# Editing a minibinder against a gammaproteobacterial carrier domain

The target was a carrier domain-containing protein from Gammaproteobacteria.

Target sequence (possibly one domain of the protein): MGLDAVEFIISIEKHYSITLPDEDLEGLAVVGNFVVYVANACEMQNGNEIEFEEVYETVKCFLYRDFNIPANEINLKSHFVNDLGMG

Starting minibinder, 63 residues: MSERERIYNKMAENLFVGLELVGEDFYQSNLAIIRARYGEDVARIIERRVEELRRERERERAQ

Predicted starting complex, target first:
């Protein structure tokens, strides 16, 4: 996980008021896996029923806002480091 | 339906969406994280619900 990923993770944690333990993130280098994990963390930690699609749109918004990655370059199978350059 | 049961059902639905849109390997990766974080019993409940959802979708597509 690169330095850019740390800032992205913090932004997601703050947005949803959740904690994303570092050890879980090792297996979440693909956008779709990360989106599902975040949605589940919202449910488990806060009881917040958040749709998969809403989390995916938020992830794309933050990647554009903070890392200048256009939404049309992102899909659920994109690798954060290998495909999107966040490493 | 208890709050915990609602949470597990929603988590299974999220995993099922990921299974359909991303693939089996990604589903198994997230299920493994759930097992490690929340325990084998929780993971089994969620996995069972995902399998139910998968069978329902396959039945729908066979028509």
């Amino acid at each position: 996980m690169g330095l850019d990923a740390v800032e992205f993770i913090i932004s997601i944690e703050k947005h949803y008021s959740i904690t994303l333990p570092d050890e879980d993130l090792e297996g979440l280098a693909v956008v779709g896996n990360f989106v599902v994990y975040v949605a589940n963390a919202c449910e488990m930690q806060n009881g917040n029923e958040i749709e998969f699609e809403e989390v995916y749109e938020t992830v794309k918004c933050f990647l554009y806002r903070d890392f200048n990655i256009p939404a049309n370059e992102i899909n659920l199978k994109s690798h954060f480091v290998n495909d999107l350059g966040m490493g | 339906m208890s709050e915990r049961e609602r949470i597990y059902n929603k988590m299974a639905e999220n995993l099922f969406v990921g299974l359909e849109l991303v693939g089996e390997d990604f589903y198994q990766s997230n299920l493994a994280i759930i097992r490690a974080r929340y325990g084998e019993d929780v993971a089994r409940i969620i996995e069972r619900r995902v399998e139910e959802l998968r069978r329902e979708r396959e039945r729908e597509r066979a028509q």

All structures and changes in binding described here were predicted by computer, and none was measured experimentally.

## 1. Mutant L15T

Leu15, in the binder's first helix, rested against target Val36. Replacing it with threonine was predicted to strengthen binding, and this mutant became the current lead. Thr15 only grazed target Val36 and Asn40, but binder Ile7 reached target Gly47, and binder Met11 gained packing and a backbone hydrogen bond with target Glu43. The smaller side chain may have let the helix settle more favorably, despite lost polar contacts at binder Arg6 and Asn14.

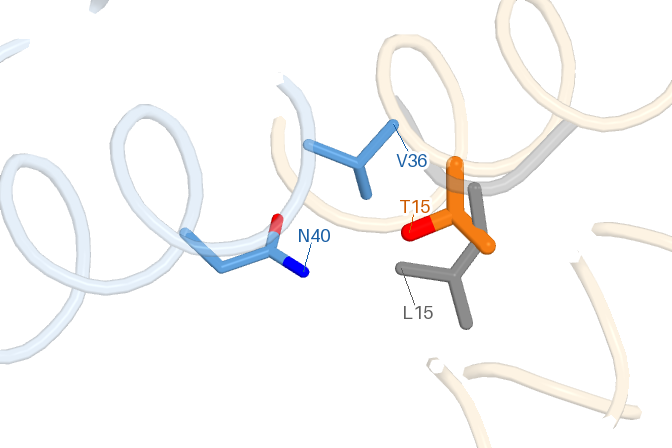
L15T, with the old side chain in gray, the new one in orange, and target Val36 and Asn40 in blue. Here and below, any dashes link polar atoms that lie close in one sampled model; the text follows the consensus of the predictions, so the two can differ.

## 2. Mutant I7T

In the current lead, Ile7 of the first helix lay against target Glu43, Met44 and Gly47. Predicted affinity decreased with threonine, and the edit was dropped. Thr7 kept the Glu43 and Met44 contacts but missed Gly47, while binder Met11 and Asn14 lost hydrogen bonds to target Glu43. A smaller, more polar side chain probably covered this patch less well.

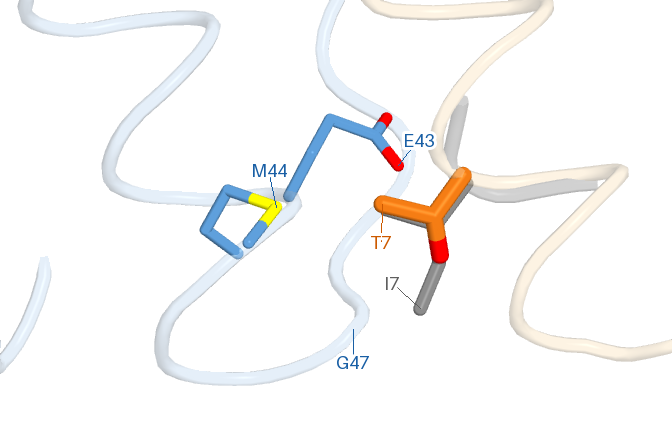
I7T beside target Glu43, Met44 and Gly47.

## 3. Mutant N30Q

Asn30, in the binder's second helix, hydrogen-bonded to the backbone and side chain of target Asn33 and packed against Asn33 and Val36. Glutamine was predicted to destabilize the complex, so Asn30 stayed. Gln30 retained only the backbone bond and the Val36 contact. Since the amide group was unchanged, the extra length was the likely problem.

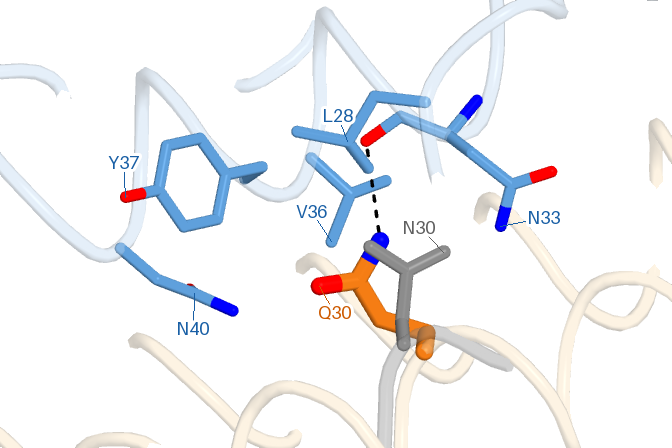
N30Q with target Asn33, Val36 and Tyr37.

## 4. Mutant I7Y

This edit put an aromatic ring in place of binder Ile7, which touched target Glu43, Met44 and Gly47. It was predicted to weaken binding greatly and was not kept. Tyr7 reached Glu43 and Gly47 but not Met44, and binder Met11 and Asn14 again lost their hydrogen bonds to target Glu43. Together with I7T, this suggested a site suited to a medium-sized aliphatic side chain.

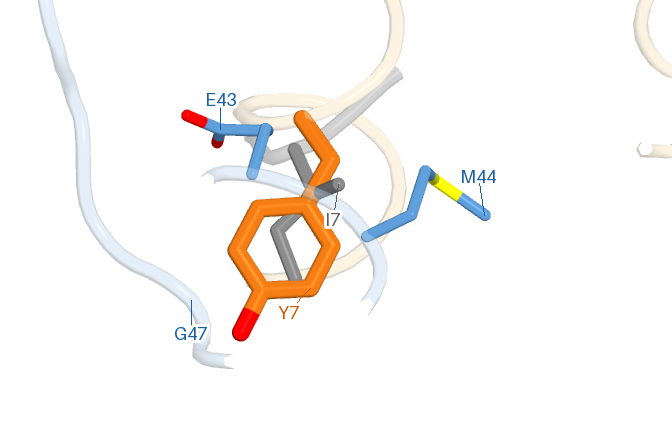
I7Y with target Glu43, Met44 and Gly47.

## 5. Mutant Y8K

Tyr8, in the binder's first helix, leaned on target Met44. With lysine there, predicted affinity decreased, leaving the current lead unchanged. Lys8 made no lasting contact with the target. Aromatic rings pair well with methionine, and a flexible, charged side chain was probably a poor substitute.

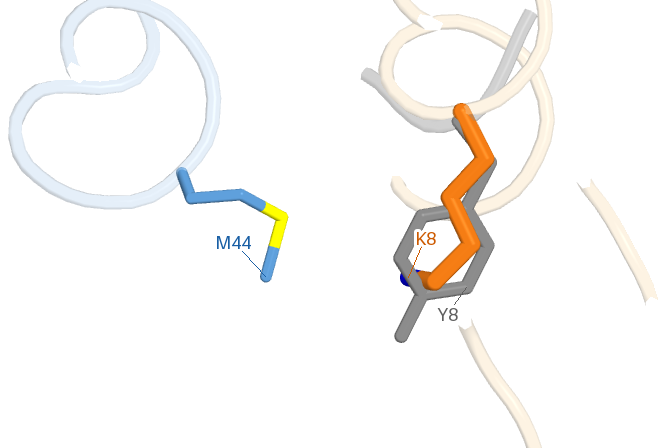
Y8K and target Met44.

## 6. Mutant Y8A

Alanine removed the ring through which binder Tyr8 met target Met44. The edit was predicted to destabilize the complex and was discarded. Ala8 had no steady partner on the target, and neighboring Ile7 lost touch with target Gly47. A loss with both alanine and lysine pointed to the missing ring more than to lysine's charge.

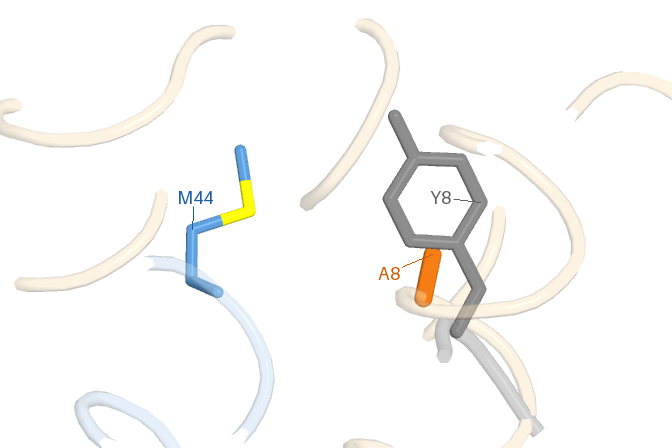
Y8A next to target Met44.

## 7. Mutant V17A

Val17, in the binder's first helix, sat against target Phe52. Trimming it to alanine left predicted affinity about the same, and the current lead kept valine. Ala17 still touched Phe52, so a methyl group seemed sufficient. The contact between binder Tyr8 and target Met44 also disappeared without evident cost, suggesting that it was not the whole explanation for the results at position 8.

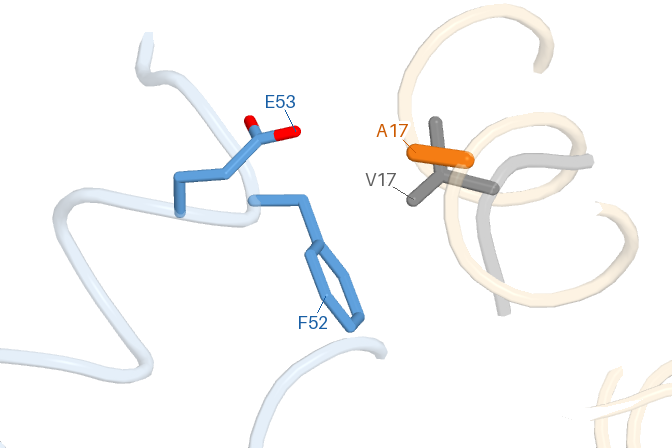
V17A with target Phe52 and Glu53.

## 8. Mutant V22W

Val22, late in the binder's first helix, contacted target Leu76. Tryptophan sharply decreased predicted affinity and was not carried forward. Trp22 spread across target Phe52, Leu76 and Lys77, but binder Leu21, Asn30 and Arg37 lost packing against target Leu76, Asn33 and Pro21, respectively. The large ring may have made its own contacts at the expense of the fit of both helices.

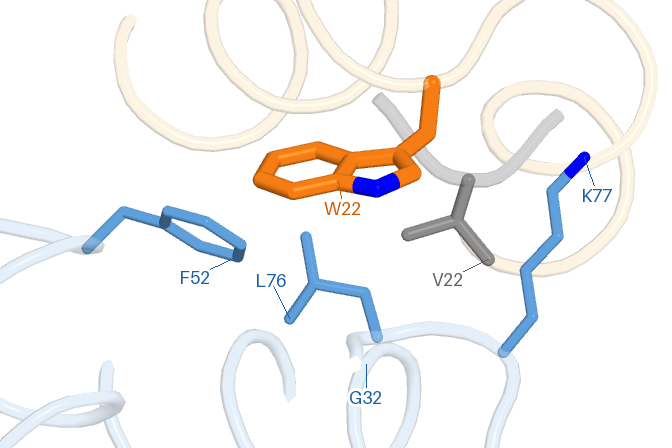
V22W among target Gly32, Phe52, Leu76 and Lys77.

## 9. Mutant S29I

Ser29, in the binder's second helix, only brushed target Asn33. Isoleucine was predicted to stabilize the complex substantially, and S29I joined L15T in the current lead. Ile29 made just glancing contact with target Gly27 and Asn33, too little to explain so large a gain. Added nonpolar surface at the rim of the interface may have contributed.

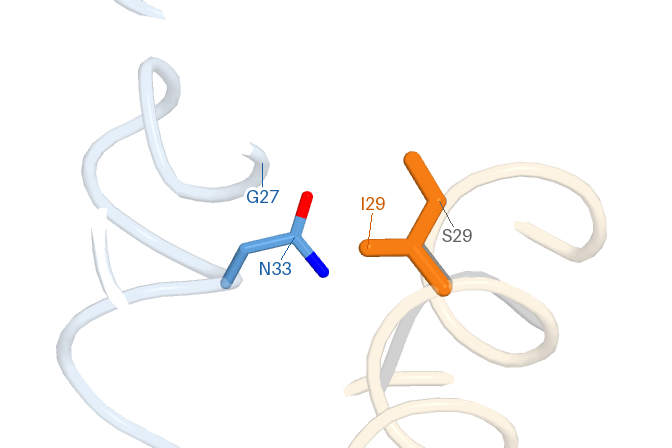
S29I near target Gly27 and Asn33.

## 10. Mutant N30L

Leucine replaced binder Asn30, which hydrogen-bonded to target Asn33 and lay against both it and Val36. Predicted affinity decreased steeply, and the current lead stood. Leu30 lost contact with target Asn33 and packed against target Val36 and Tyr37. Its bulkier, forked end may have fitted poorly, though this mutant alone could not separate shape from the loss of hydrogen bonds.

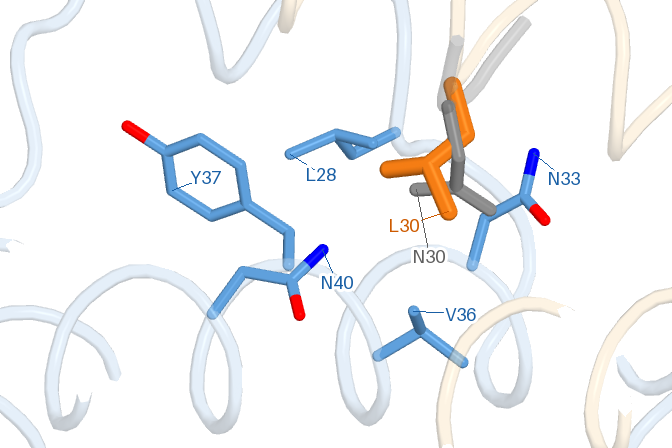
N30L beside target Asn33, Val36 and Tyr37.

## 11. Mutant F26Q, A36K

Both edits fell in the binder's second helix. Phe26 packed against target Val30 and Asn33, with a backbone hydrogen bond to the latter, while Ala36 had no steady target contact. The pair was predicted to strengthen binding, and both entered the current lead.

Gln26 preserved the old contacts and added a side-chain hydrogen bond to target Asn33, and Lys36 formed a salt bridge with target Asp24. Binder Thr15 also gained a hydrogen bond to target Asn40. Either edit could have helped on this polar, acidic surface, and their effects were not separated.

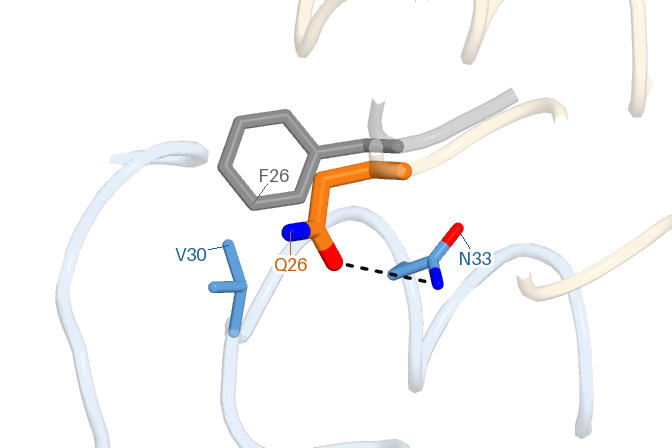
F26Q with target Val30 and Asn33.

## 12. Mutant I33L

Ile33, in the binder's second helix, nestled against target Asp24, Leu28 and Tyr37. Leucine made no appreciable difference to predicted affinity, so isoleucine remained. Leu33 touched the same residues, suggesting that this patch accepted either branching pattern in a hydrophobic side chain of this size.

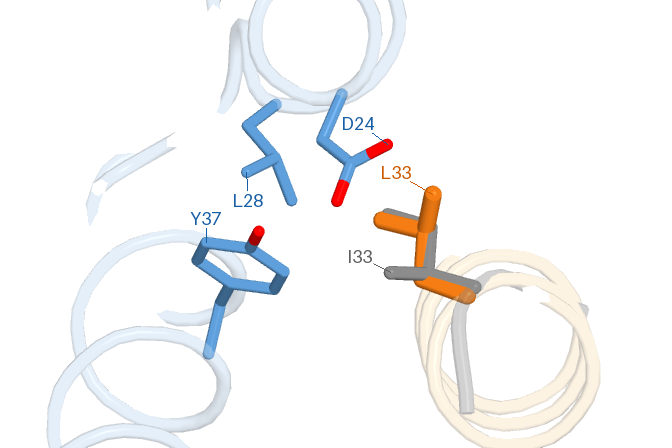
I33L among target Asp24, Leu28 and Tyr37.

## 13. Mutant K10V

Lys10, in the binder's first helix, ran along target Glu43 and Glu49 and formed a salt bridge with Glu51. The complex was predicted to be about as stable with valine, which was not adopted. Val10 kept the packing but lost the salt bridge, and binder Arg6 lost its own to target Glu49. These charge pairs may have added little, or a new hydrogen bond from binder Asn14 to target Asn40 may have compensated.

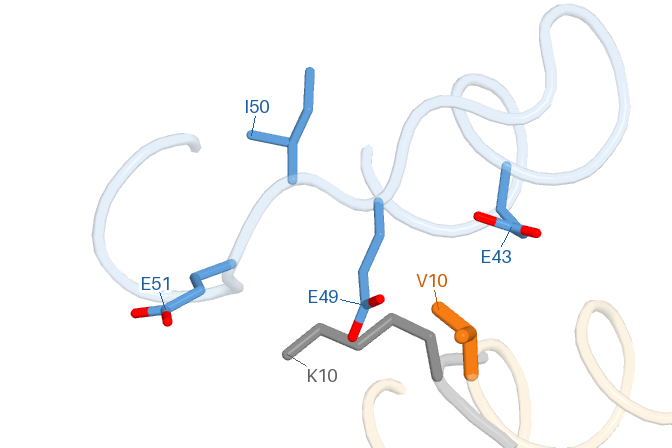
K10V with target Glu43, Glu49, Ile50 and Glu51.

## 14. Mutant N30R

A long, charged arginine took the place of binder Asn30, with its hydrogen bonds to target Asn33 and packing against Asn33 and Val36. The edit was predicted to destabilize the complex severely and was dropped. Arg30 touched target Asn33, Val36 and Tyr37 without those hydrogen bonds. Like glutamine and leucine, it was probably too large for the site.

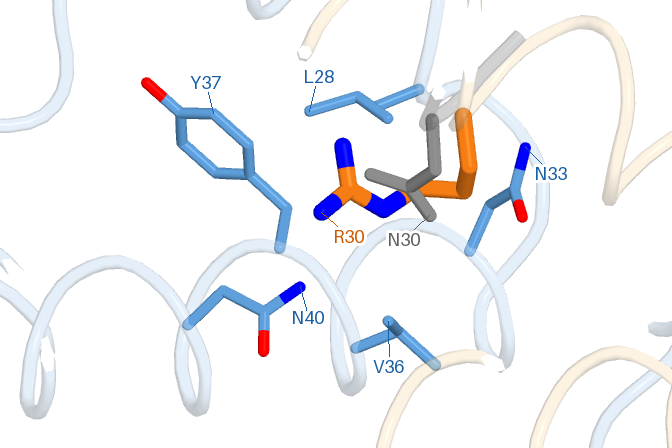
N30R near target Asn33, Val36 and Tyr37.

## 15. Mutant N30V

Valine removed the amide with which binder Asn30, seated against target Asn33 and Val36, hydrogen-bonded to Asn33. Predicted affinity was essentially unchanged, and the current lead retained asparagine. Val30 kept the packing, while binder Thr15 and Ile33 gained contacts with target Val36 and Gly27, respectively. Across the variants at position 30, compact size seemed to matter more than hydrogen bonding.

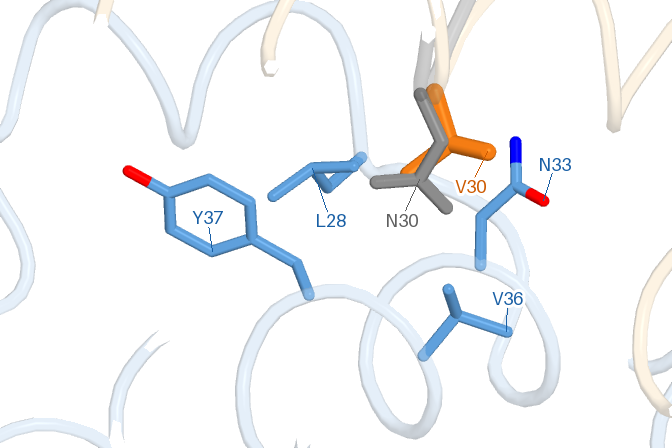
N30V with target Leu28, Asn33, Val36 and Tyr37.

## 16. Mutant I34N

Ile34, in the binder's second helix, made only faint contact with target Asn40. Asparagine was predicted neither to strengthen nor to weaken binding noticeably and was not kept. Asn34 hydrogen-bonded to target Asn40, but binder Thr15 lost its bond to that residue, and binder Asn30 lost its bonds to target Asn33. The changes may have canceled out, or each may have counted for little.

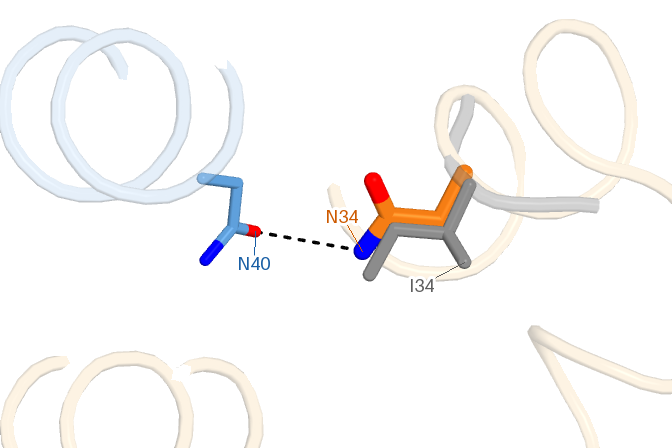
I34N and target Asn40.

## The final design

The best design carried L15T, F26Q, S29I and A36K. Its predicted affinity was far higher than that of the starting minibinder, and its interface was modelled with confidence.

Final sequence: MSERERIYNKMAENTFVGLELVGEDQYQINLAIIRKRYGEDVARIIERRVEELRRERERERAQ

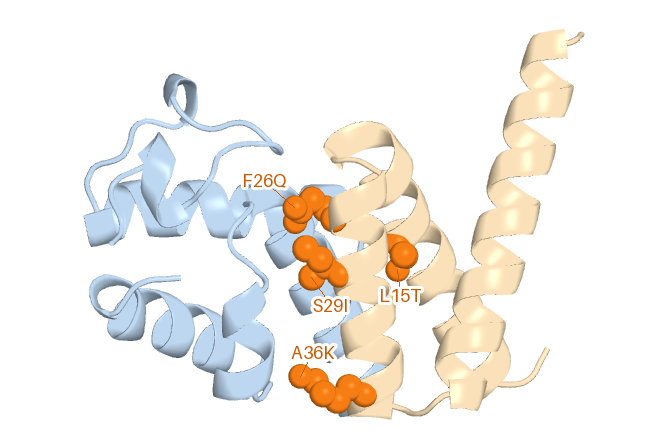
The whole final complex, with the target in pale blue, the binder in pale orange and the side chains changed from the start as orange spheres.

## What the predictions favored

On the binder's first helix, the predictions favored a medium-sized aliphatic residue at position 7, against target Glu43 and Gly47, and tyrosine at 8, beside target Met44. Threonine was preferred to leucine at 15, near target Asn40. Binder Met11 and Asn14, never edited, contacted the target from Ala39 to Met44, with Asn14 also reaching target Ile50 and Phe52. Position 10 tolerated valine, and position 17 tolerated alanine.

On the second helix, they favored isoleucine over serine at 29, a compact asparagine or valine at 30 against target Asn33 and Val36, and isoleucine or leucine at 33 against target Leu28 and Tyr37. Binder Gln26 and Lys36 were favored as a pair, the former bonding to target Asn33 and the latter joining binder Arg37 at target Asp24.

The predictions argued most strongly against added bulk at binder positions 7 (tyrosine), 22 (tryptophan) and 30 (leucine or arginine). They also disfavored glutamine at 30, threonine at 7, and lysine or alanine at 8. Side chains that fitted the available space generally fared better than those that simply reached more of the target.